# Designing an antibody against KhpA

The RNA-binding protein KhpA, from the Terrabacteria group, poses a mixed chemical problem. The site combines acidic residues, arginines, aromatic rings and exposed backbone, so a binder must accommodate opposite charges and greasy surfaces together. The structures and outcomes here come from computer prediction, and real binding may differ.

Target: MEITEFATYLIQNIVKNPDLVRVRSFSGDEDATVLEILVSNDDMGAVIGKGGKNAKALRTIILAYAYVNQIKNVKINIDSF

Starting antibody Fv: VH: EVKLLESGPGLVAPSESLSITCTISGFSLIFSSISWIRQPPGKGLEWLGVINPFGRTNFNSLFKSRLSITRDNSKSQVFLEMDSLQTDDTAMYYCAKKGGAVPFKYWGQGTSVTVSS VL: EIVMTQSPKFMSTSIGDRVNITCKATQNVSILLTWYQQKPGQSPQALIFLIKYRATGVPARFTGSGSGTDFTLTINNVKSEDLADYFCLQDLSKPKTFGSGTKLEIK

Here is the predicted structure of the unmutated complex.
Amino acid sequence: MEITEFATYLIQNIVKNPDLVRVRSFSGDEDATVLEILVSNDDMGAVIGKGGKNAKALRTIILAYAYVNQIKNVKINIDSF
Amino acid sequence: EVKLLESGPGLVAPSESLSITCTISGFSLIFSSISWIRQPPGKGLEWLGVINPFGRTNFNSLFKSRLSITRDNSKSQVFLEMDSLQTDDTAMYYCAKKGGAVPFKYWGQGTSVTVSS
Amino acid sequence: EIVMTQSPKFMSTSIGDRVNITCKATQNVSILLTWYQQKPGQSPQALIFLIKYRATGVPARFTGSGSGTDFTLTINNVKSEDLADYFCLQDLSKPKTFGSGTKLEIK
């Protein structure tokens, strides 16, 4: 399963608007793989969580998935639209 | 390689029901949302509805009373049922899958349905 | 429902020309705007997503622009293989709605 599909599925489980989750990947500086995660503005609170703890957990899980699939140097950006 | 293939009856009599199967390969259906989209001859595309990985459905309100979408993950299949067909339901019927940030990235080849007496 | 109106409905053009196809939404669709190409006898294929990003394998001569309610697909240096129908899609609000379509013909 592609990392963008994995991240999409993961975030869809915690948001109110799963159909509005968008994840794209692109090459960043220094051969980084950048994952841009976009959610509805109404869902930013759920994705970030109190004190940022949900965002931290999401990043940890996605980075673990990247490690297992040998995708190195992953950066994760979470934004709304 | 992600592939979707629609299989349907071809010809349906008015007032009868339509049943179309979307067979999926090259990805896990368990984690996927599958949409149904149709295209009447010479016309634009109409979104019919979606089934998400959790089995929840959303339908276009214009068709909601006549539609059912179900999935069988073990067979890698998604099913469209439509009741009470009329001649203006004649169309090419597609299943489609989201990919990354593209809402309908992968499309089947479509199956033609003609509603005629 | 959000209605997506495309213009022109039909366009006849020459190889090498620059073509603009517009899509106007009755309500703001944010960035959730996708362009599709449908060649004769084929299924639709994604060209541009999130207003401006090219799908994999799409030539750089296809570009997307706009915001909110007004969007443009531009085809630079039109080629014979660009003969197709073109559709925009909004997927912010249900029902997801496609544009009325633009048929591009090559002289």
């Amino acid at each position: 399963m592609e990392i963008t599909e994995f991240a999409t599925y993961l975030i869809q489980n915690i948001v109110k608007n799963p159909d509005l989750v968008r994840v794209r990947s692109f090459s960043g500086d220094e051969d980084a793989t950048v994952l841009e995660i976009l959610v509805s503005n109404d869902d930013m609170g759920a994705v970030i969580g109190k004190g940022g703890k949900n965002a931290k957990a999401l990043r940890t899980i996605i980075l673990a998935y990247a490690y297992v699939n040998q995708i190195k140097n992953v950066k994760i950006n979470i934004d709304s639209f | 390689e992600v592939k979707l293939l629609e299989s349907g009856p071809g010809l349906v009599a008015p007032s009868e029901s339509l049943s179309i199967t979307c067979t999926i390969s090259g990805f896990s259906l368990i984690f996927s949302s599958i949409s149904w989209i149709r295209q009447p001859p010479g016309k634009g595309l109409e979104w019919l509805g979606v089934i998400n990985p959790f089995g929840r459905t959303n339908f276009n309100s214009l068709f909601k009373s006549r539609l059912s979408i179900t999935r069988d993950n073990s067979k890698s299949q998604v099913f469209l049922e439509m009741d009470s067909l009329q001649t203006d339901d004649t169309a090419m019927y597609y299943c489609a899958k989201k990919g990354g940030a593209v809402p309908f990235k992968y499309w089947g080849q479509g199956t033609s349905v003609t509603v005629s007496s | 429902e959000i209605v997506m109106t495309q213009s022109p409905k039909f366009m006849s053009t020459s190889i090498g020309d620059r073509v603009n196809i517009t899509c106007k939404a009755t309500q703001n669709v944010s960035i959730l705007l996708t362009w599709y190409q449908q060649k004769p006898g084929q299924s639709p294929q994604a060209l541009i997503f999130l207003i401006k990003y090219r799908a994999t394998g799409v030539p750089a001569r296809f570009t997307g622009s706009g915001s909110g309610t007004d969007f443009t697909l531009t085809i630079n240096n039109v080629k014979s293989e660009d003969l197709a129908d073109y559709f925009c899609l909004q997927d912010l609000s249900k029902p997801k709605t496609f544009g009325s379509g633009t048929k591009l013909e090559i002289k």

Numbering is sequential along each chain. Binder residues are marked heavy or light, and all others are the target's. Each design is made from, and compared with, the best design so far.

## The light chain at R22 and F81

Q: Light D91, in CDR-L3, forms a salt bridge with R22. Does D91N make a weaker binder?

A: Yes, far weaker by prediction, with no reliable pose. Asparagine keeps the size but drops the charge, which suggests the charge matters.

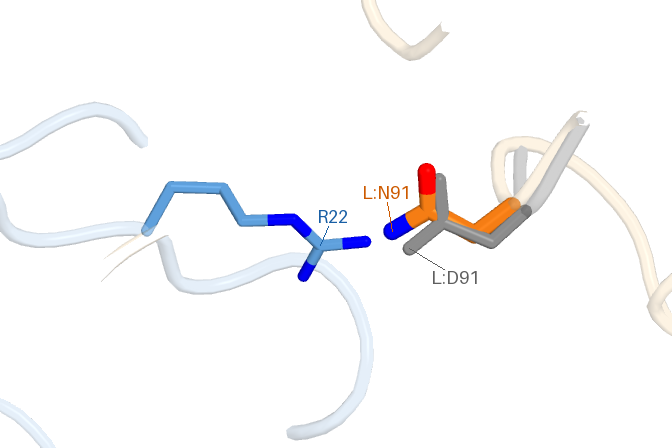
Light D91N overlaid on the earlier pose near R22, with the old side chain gray, the new one orange and target residues blue. These views use one predicted model apiece and draw its polar contacts as dashes; the text counts only contacts that most of the models share.

Q: Light I31, in CDR-L1, rests against F81. Does I31N strengthen or weaken the complex?

A: It greatly weakens the modelled complex, leaving the pose uncertain. A polar amide probably suits the phenyl ring poorly.

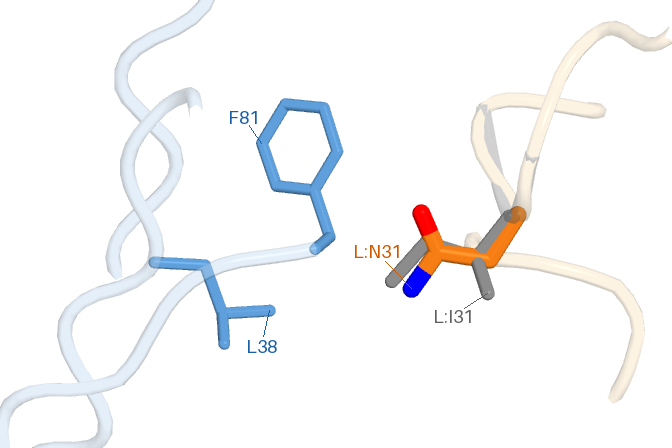
Light I31N overlaid on the earlier pose near L38 and F81.

## CDR-H3 and its surroundings

Q: Heavy K98 hydrogen-bonds to the V21 backbone, near the like-charged R22. Heavy A101 lies against R22 and bonds backbone to backbone with V23. Are K98Y and A101S together deleterious?

A: No, they are predicted to be neutral, and neither is kept. Tyrosine only grazes R22, while serine retains alanine's contacts and adds hydrogen bonds to the V23 and R24 backbone. Light L50 also meets R22, and light K96 pairs with D19. Gains may offset losses.

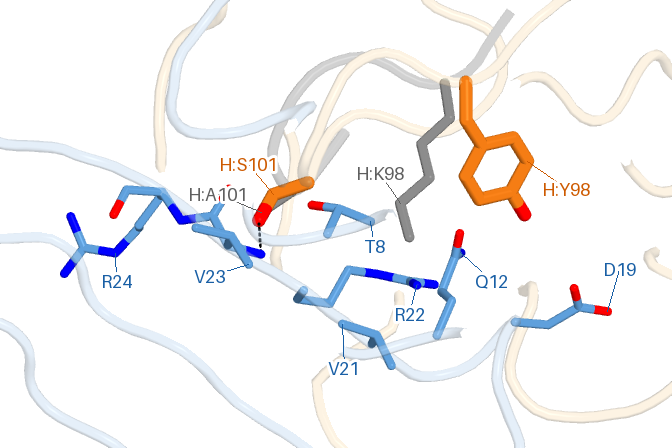
Heavy K98Y and A101S with V21, R22, V23 and R24.

Q: Does heavy A101L, at that same spot against R22 and V23, improve or spoil binding?

A: It is expected to spoil it badly, and no convincing pose emerges. So close to the target's backbone, there seems to be room for serine but not leucine.

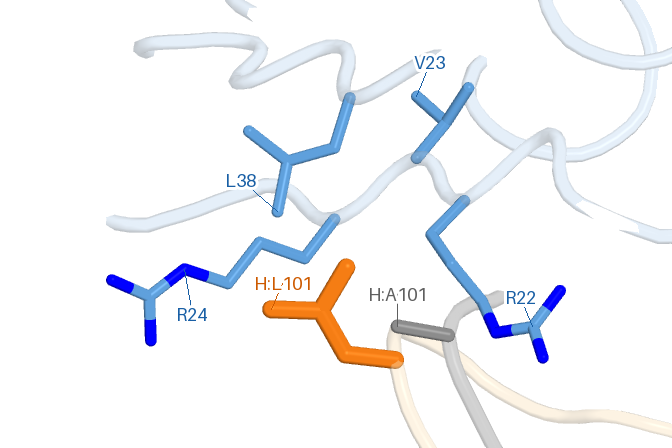
Heavy A101L with R22, V23 and R24.

Q: Heavy G99 brushes E5, and light L32 packs against R22 and F81. Do G99N and L32V together weaken or strengthen the association?

A: They sharply weaken the predicted association, with no settled pose. Asparagine may crowd the loop, or the shorter valine may fall short of its partners.

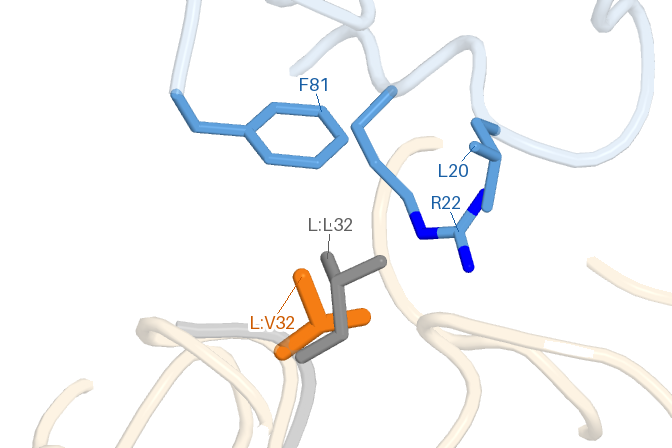
Light L32V overlaid on the earlier pose near R22 and F81.

## From the Y9 helix to the strands

Q: Heavy P53, in CDR-H2, touches Y9. Light Y53, in CDR-L2, lies against R24 and hydrogen-bonds to it. Would heavy P53A with light Y53V compromise the hold?

A: Yes, the computed hold loosens. Both new residues still touch their partners, and light K94 gains packing on D19, but the hydrogen bond to R24 disappears. That loss may contribute, though neither mutation is tested alone.

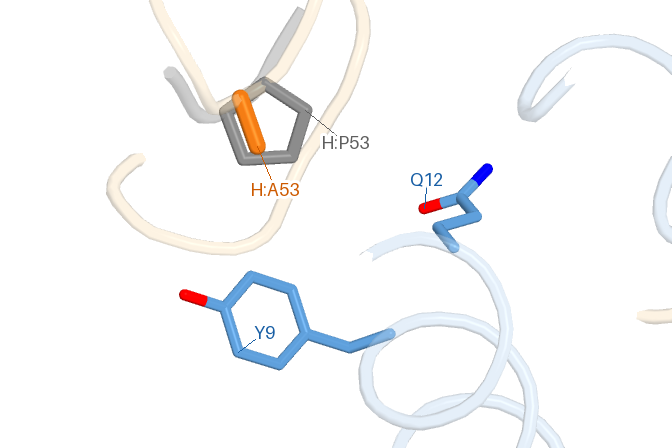
Heavy P53A with Y9 and Q12.

Q: Light L92, in CDR-L3, just reaches L20 and F81. Is L92D a weaker binder?

A: Much weaker, the model predicts, and it cannot be placed reliably. A carboxylate is probably costly beside these hydrophobic residues.

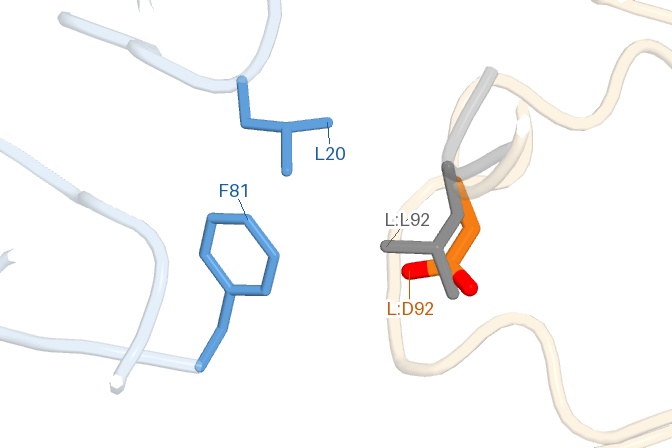
Light L92D overlaid on the earlier pose near L20 and F81.

Q: Heavy G100, in CDR-H3, hydrogen-bonds to E5 through its backbone. Does G100W strengthen or weaken the complex?

A: It weakens the predicted complex severely, leaving no trustworthy pose. The indole is likely too large for the space between helix and strand.

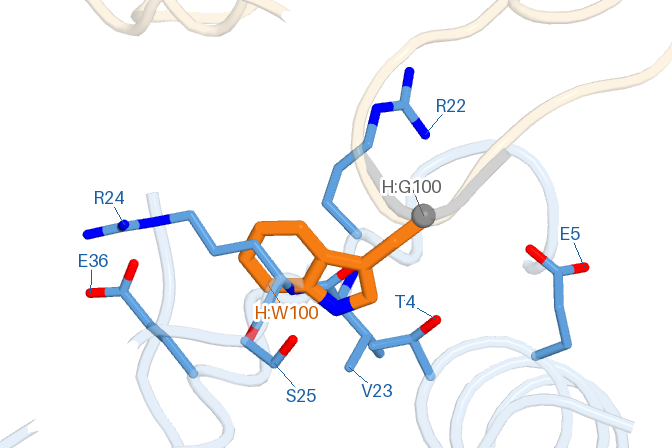
Heavy G100W overlaid on the earlier pose near T4, E5, V23 and R24.

Q: Heavy F31, in CDR-H1, covers M1 and Y9. Is F31L deleterious when combined with heavy G100Y, which replaces the glycine bonded to E5?

A: Yes, highly so in the prediction, and the pose is again unresolved. Another large ring at heavy 100 could explain this, so the effect of F31L remains unknown.

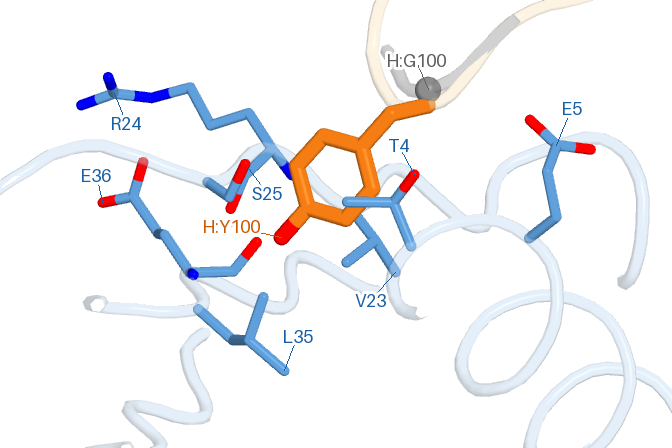
Heavy G100Y overlaid on the earlier pose near T4, E5 and V23.

Q: Heavy F54, in CDR-H2, contacts Y9 and N13, while light Y53 holds R24. Do heavy F54L and light Y53K improve or spoil binding?

A: They spoil predicted binding considerably, with no dependable pose. Both rings are lost, and lysine brings positive charge toward R24. Either mutation could be responsible.

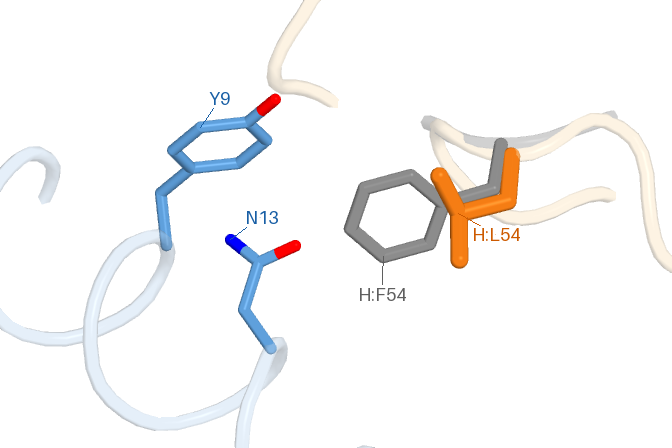
Heavy F54L overlaid on the earlier pose near Y9 and N13.

## The heavy chain around E5 and Y9

Q: Heavy K105, in CDR-H3, has no lasting target contact. Does K105E weaken or strengthen the association?

A: It strengthens the modelled association and is carried forward. The glutamate sits near the like-charged E5, so its own contacts do not explain the gain. A shift of the loop might: heavy G100 now bonds backbone to backbone with V23, and heavy A101 packs on R24 instead of R22.

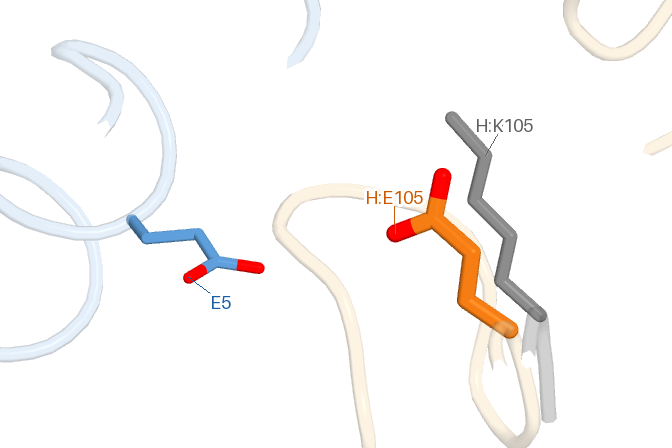
Heavy K105E with E5.

Q: Heavy F27, in CDR-H1, makes no steady contact, and heavy P53 touches Y9. Would F27R with P53L compromise the hold?

A: Unlikely; the hold is predicted to tighten, and both join the best design so far. Arginine forms a salt bridge with E5, leucine reaches Q12 as well as Y9, and heavy F54 trades Y9 for P18. Charge pairing and broader packing could each help.

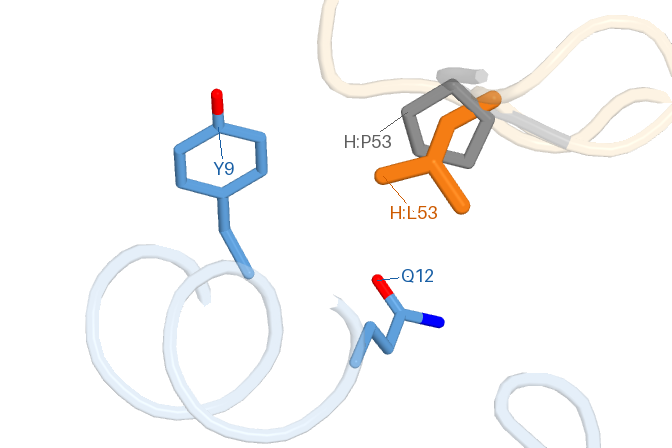
Heavy P53L with Y9 and Q12.

## Along the stretch from D19 to R24

Q: Heavy K98 now leans on D19, still bonded to the V21 backbone and close to R22. Does K98W make a weaker binder?

A: Yes, a far weaker one in the model. Tryptophan lies against V21 and R22 but gives up the hydrogen bond and the D19 contact. Tyrosine also lost that bond yet was tolerated alongside heavy A101S, so indole bulk or a lack of compensating contacts may matter.

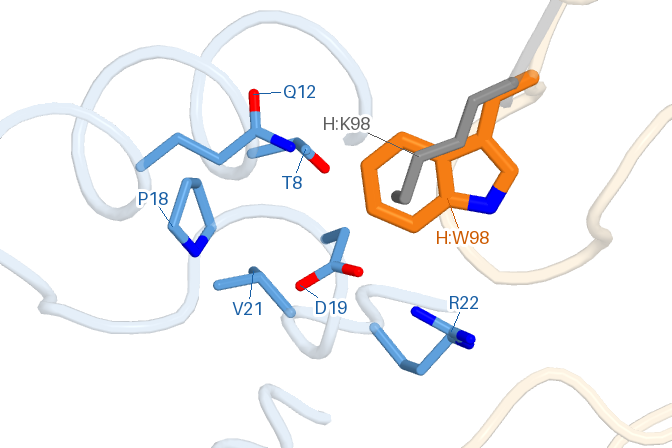
Heavy K98W with D19, V21 and R22.

Q: Light Y53 packs against R24 and hydrogen-bonds to it. Does Y53E strengthen or weaken the complex?

A: It greatly weakens the computed complex. Glutamate finds no steady contact, and the pose shifts. With the valine and lysine designs, this suggests that R24 favors tyrosine's ring and hydroxyl over a simple opposite charge.

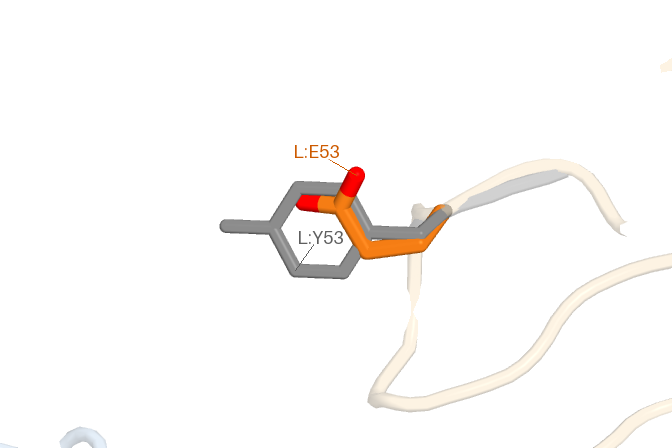
Light Y53E, with the old binder overlaid on the new pose and no target residue near enough to draw.

Q: Light D91 pairs with R22. Is D91E deleterious?

A: Yes, it is predicted to be, though less than D91N was. The salt bridge survives, but light L32 loses contact with R22. The longer acid may displace the arginine, so reach appears to matter as well as charge.

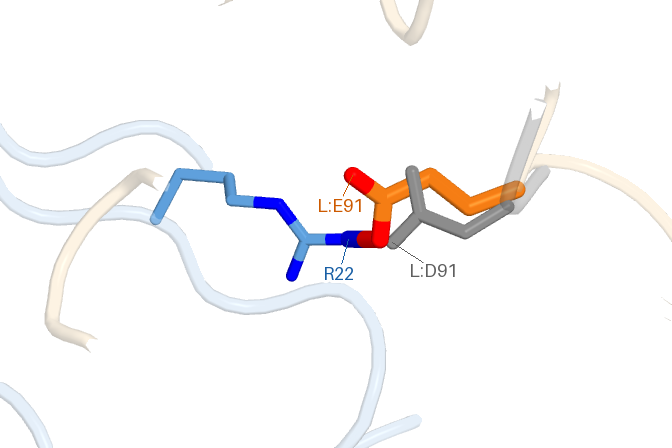
Light D91E with R22.

Q: Heavy N58, in CDR-H2, skims D19, and light L32 contacts R22 and F81. Do N58K and L32P improve or spoil binding?

A: They are expected to spoil it badly. Lysine finds no stable partner, proline keeps only F81, and heavy F54 leaves P18. Lost packing on R22 is a plausible cause, but the mutations cannot be separated.

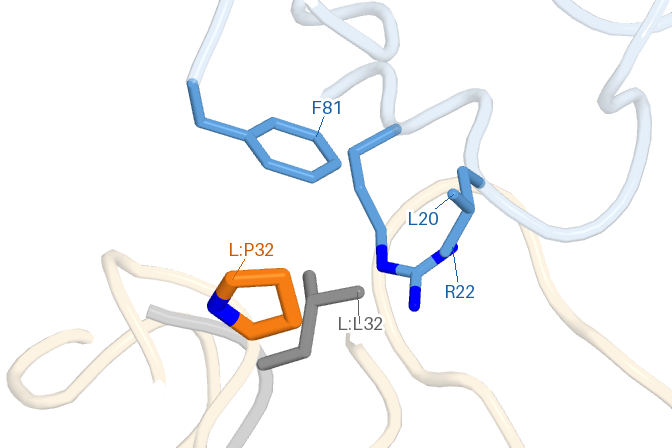
Light L32P with L20, R22 and F81.

## Between the helix and V23

Q: Heavy G100 bonds backbone to backbone with V23. Does G100P weaken or strengthen the association?

A: It strengthens the predicted association and is kept. Proline retains that bond and nestles against T4, E5 and V23. Heavy S33 gains a hydrogen bond to D19 and light L92 settles on F81, while heavy A101 loses its backbone bond to V23. A compact residue seems to fill a space too small for aromatic rings.

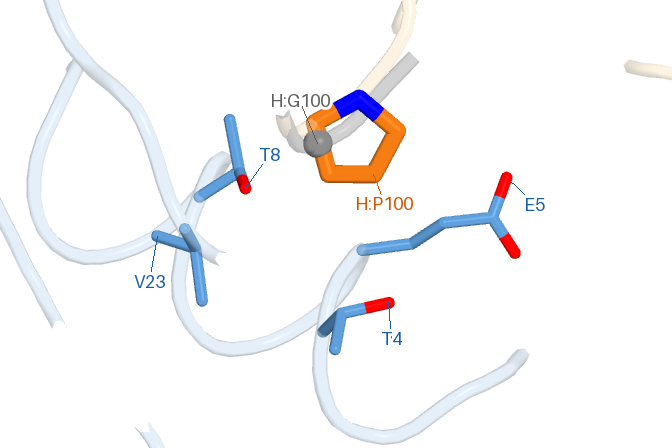
Heavy G100P with T4, E5, T8 and V23.

Q: Heavy P100 touches T4, E5 and V23 and bonds to the V23 backbone. Would P100S compromise the hold?

A: Unlikely; the modelled hold stays about the same, and proline remains. Serine keeps the V23 bond, packs on T4 and V23, and hydrogen-bonds to T8 and the T4 backbone. Small size therefore seems more important than proline's rigidity.

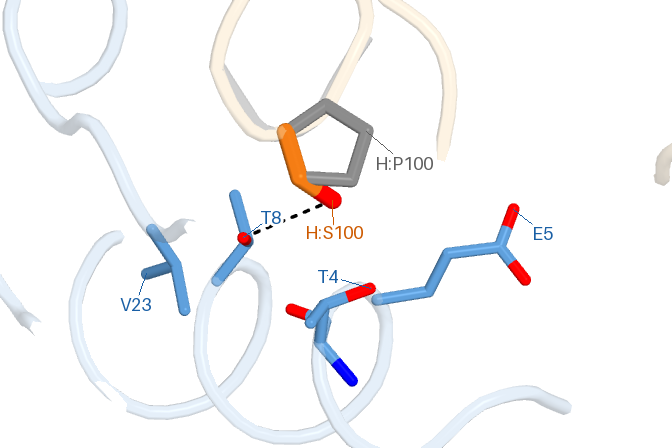
Heavy P100S with T4, E5, T8 and V23.

## What KhpA asks of a binder

The best design overall carries heavy F27R, P53L, G100P and K105E. It is predicted to bind far better than the start, with a confidently modelled interface.

Final design: VH: EVKLLESGPGLVAPSESLSITCTISGRSLIFSSISWIRQPPGKGLEWLGVINLFGRTNFNSLFKSRLSITRDNSKSQVFLEMDSLQTDDTAMYYCAKKGPAVPFEYWGQGTSVTVSS VL: EIVMTQSPKFMSTSIGDRVNITCKATQNVSILLTWYQQKPGQSPQALIFLIKYRATGVPARFTGSGSGTDFTLTINNVKSEDLADYFCLQDLSKPKTFGSGTKLEIK

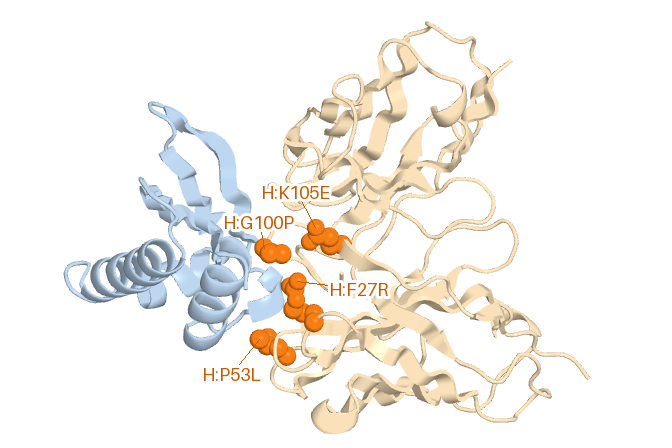
The final complex, with the target pale blue, the binder pale orange and the mutated side chains as orange spheres.

On the light chain, the predictions favor a short acid at 91 for R22, tyrosine at 53 for R24, and hydrophobic residues at 31, 32 and 92 around F81.

On the heavy chain, they favor proline or serine at 100 and a small residue at 101, close to V23, with lysine retained at 98. Arginine at 27 for E5 and leucine at 53 for Y9 and Q12 are favored as a pair, and glutamate at 105 helps for unclear reasons. The phenylalanines at 31 and 54 cover the helical surface, though neither is tested alone.

The predictions argue against bulky residues at heavy 100 and 101, tryptophan at heavy 98, polar replacements beside F81, neutralizing or lengthening light D91, and trading light Y53 for a charge.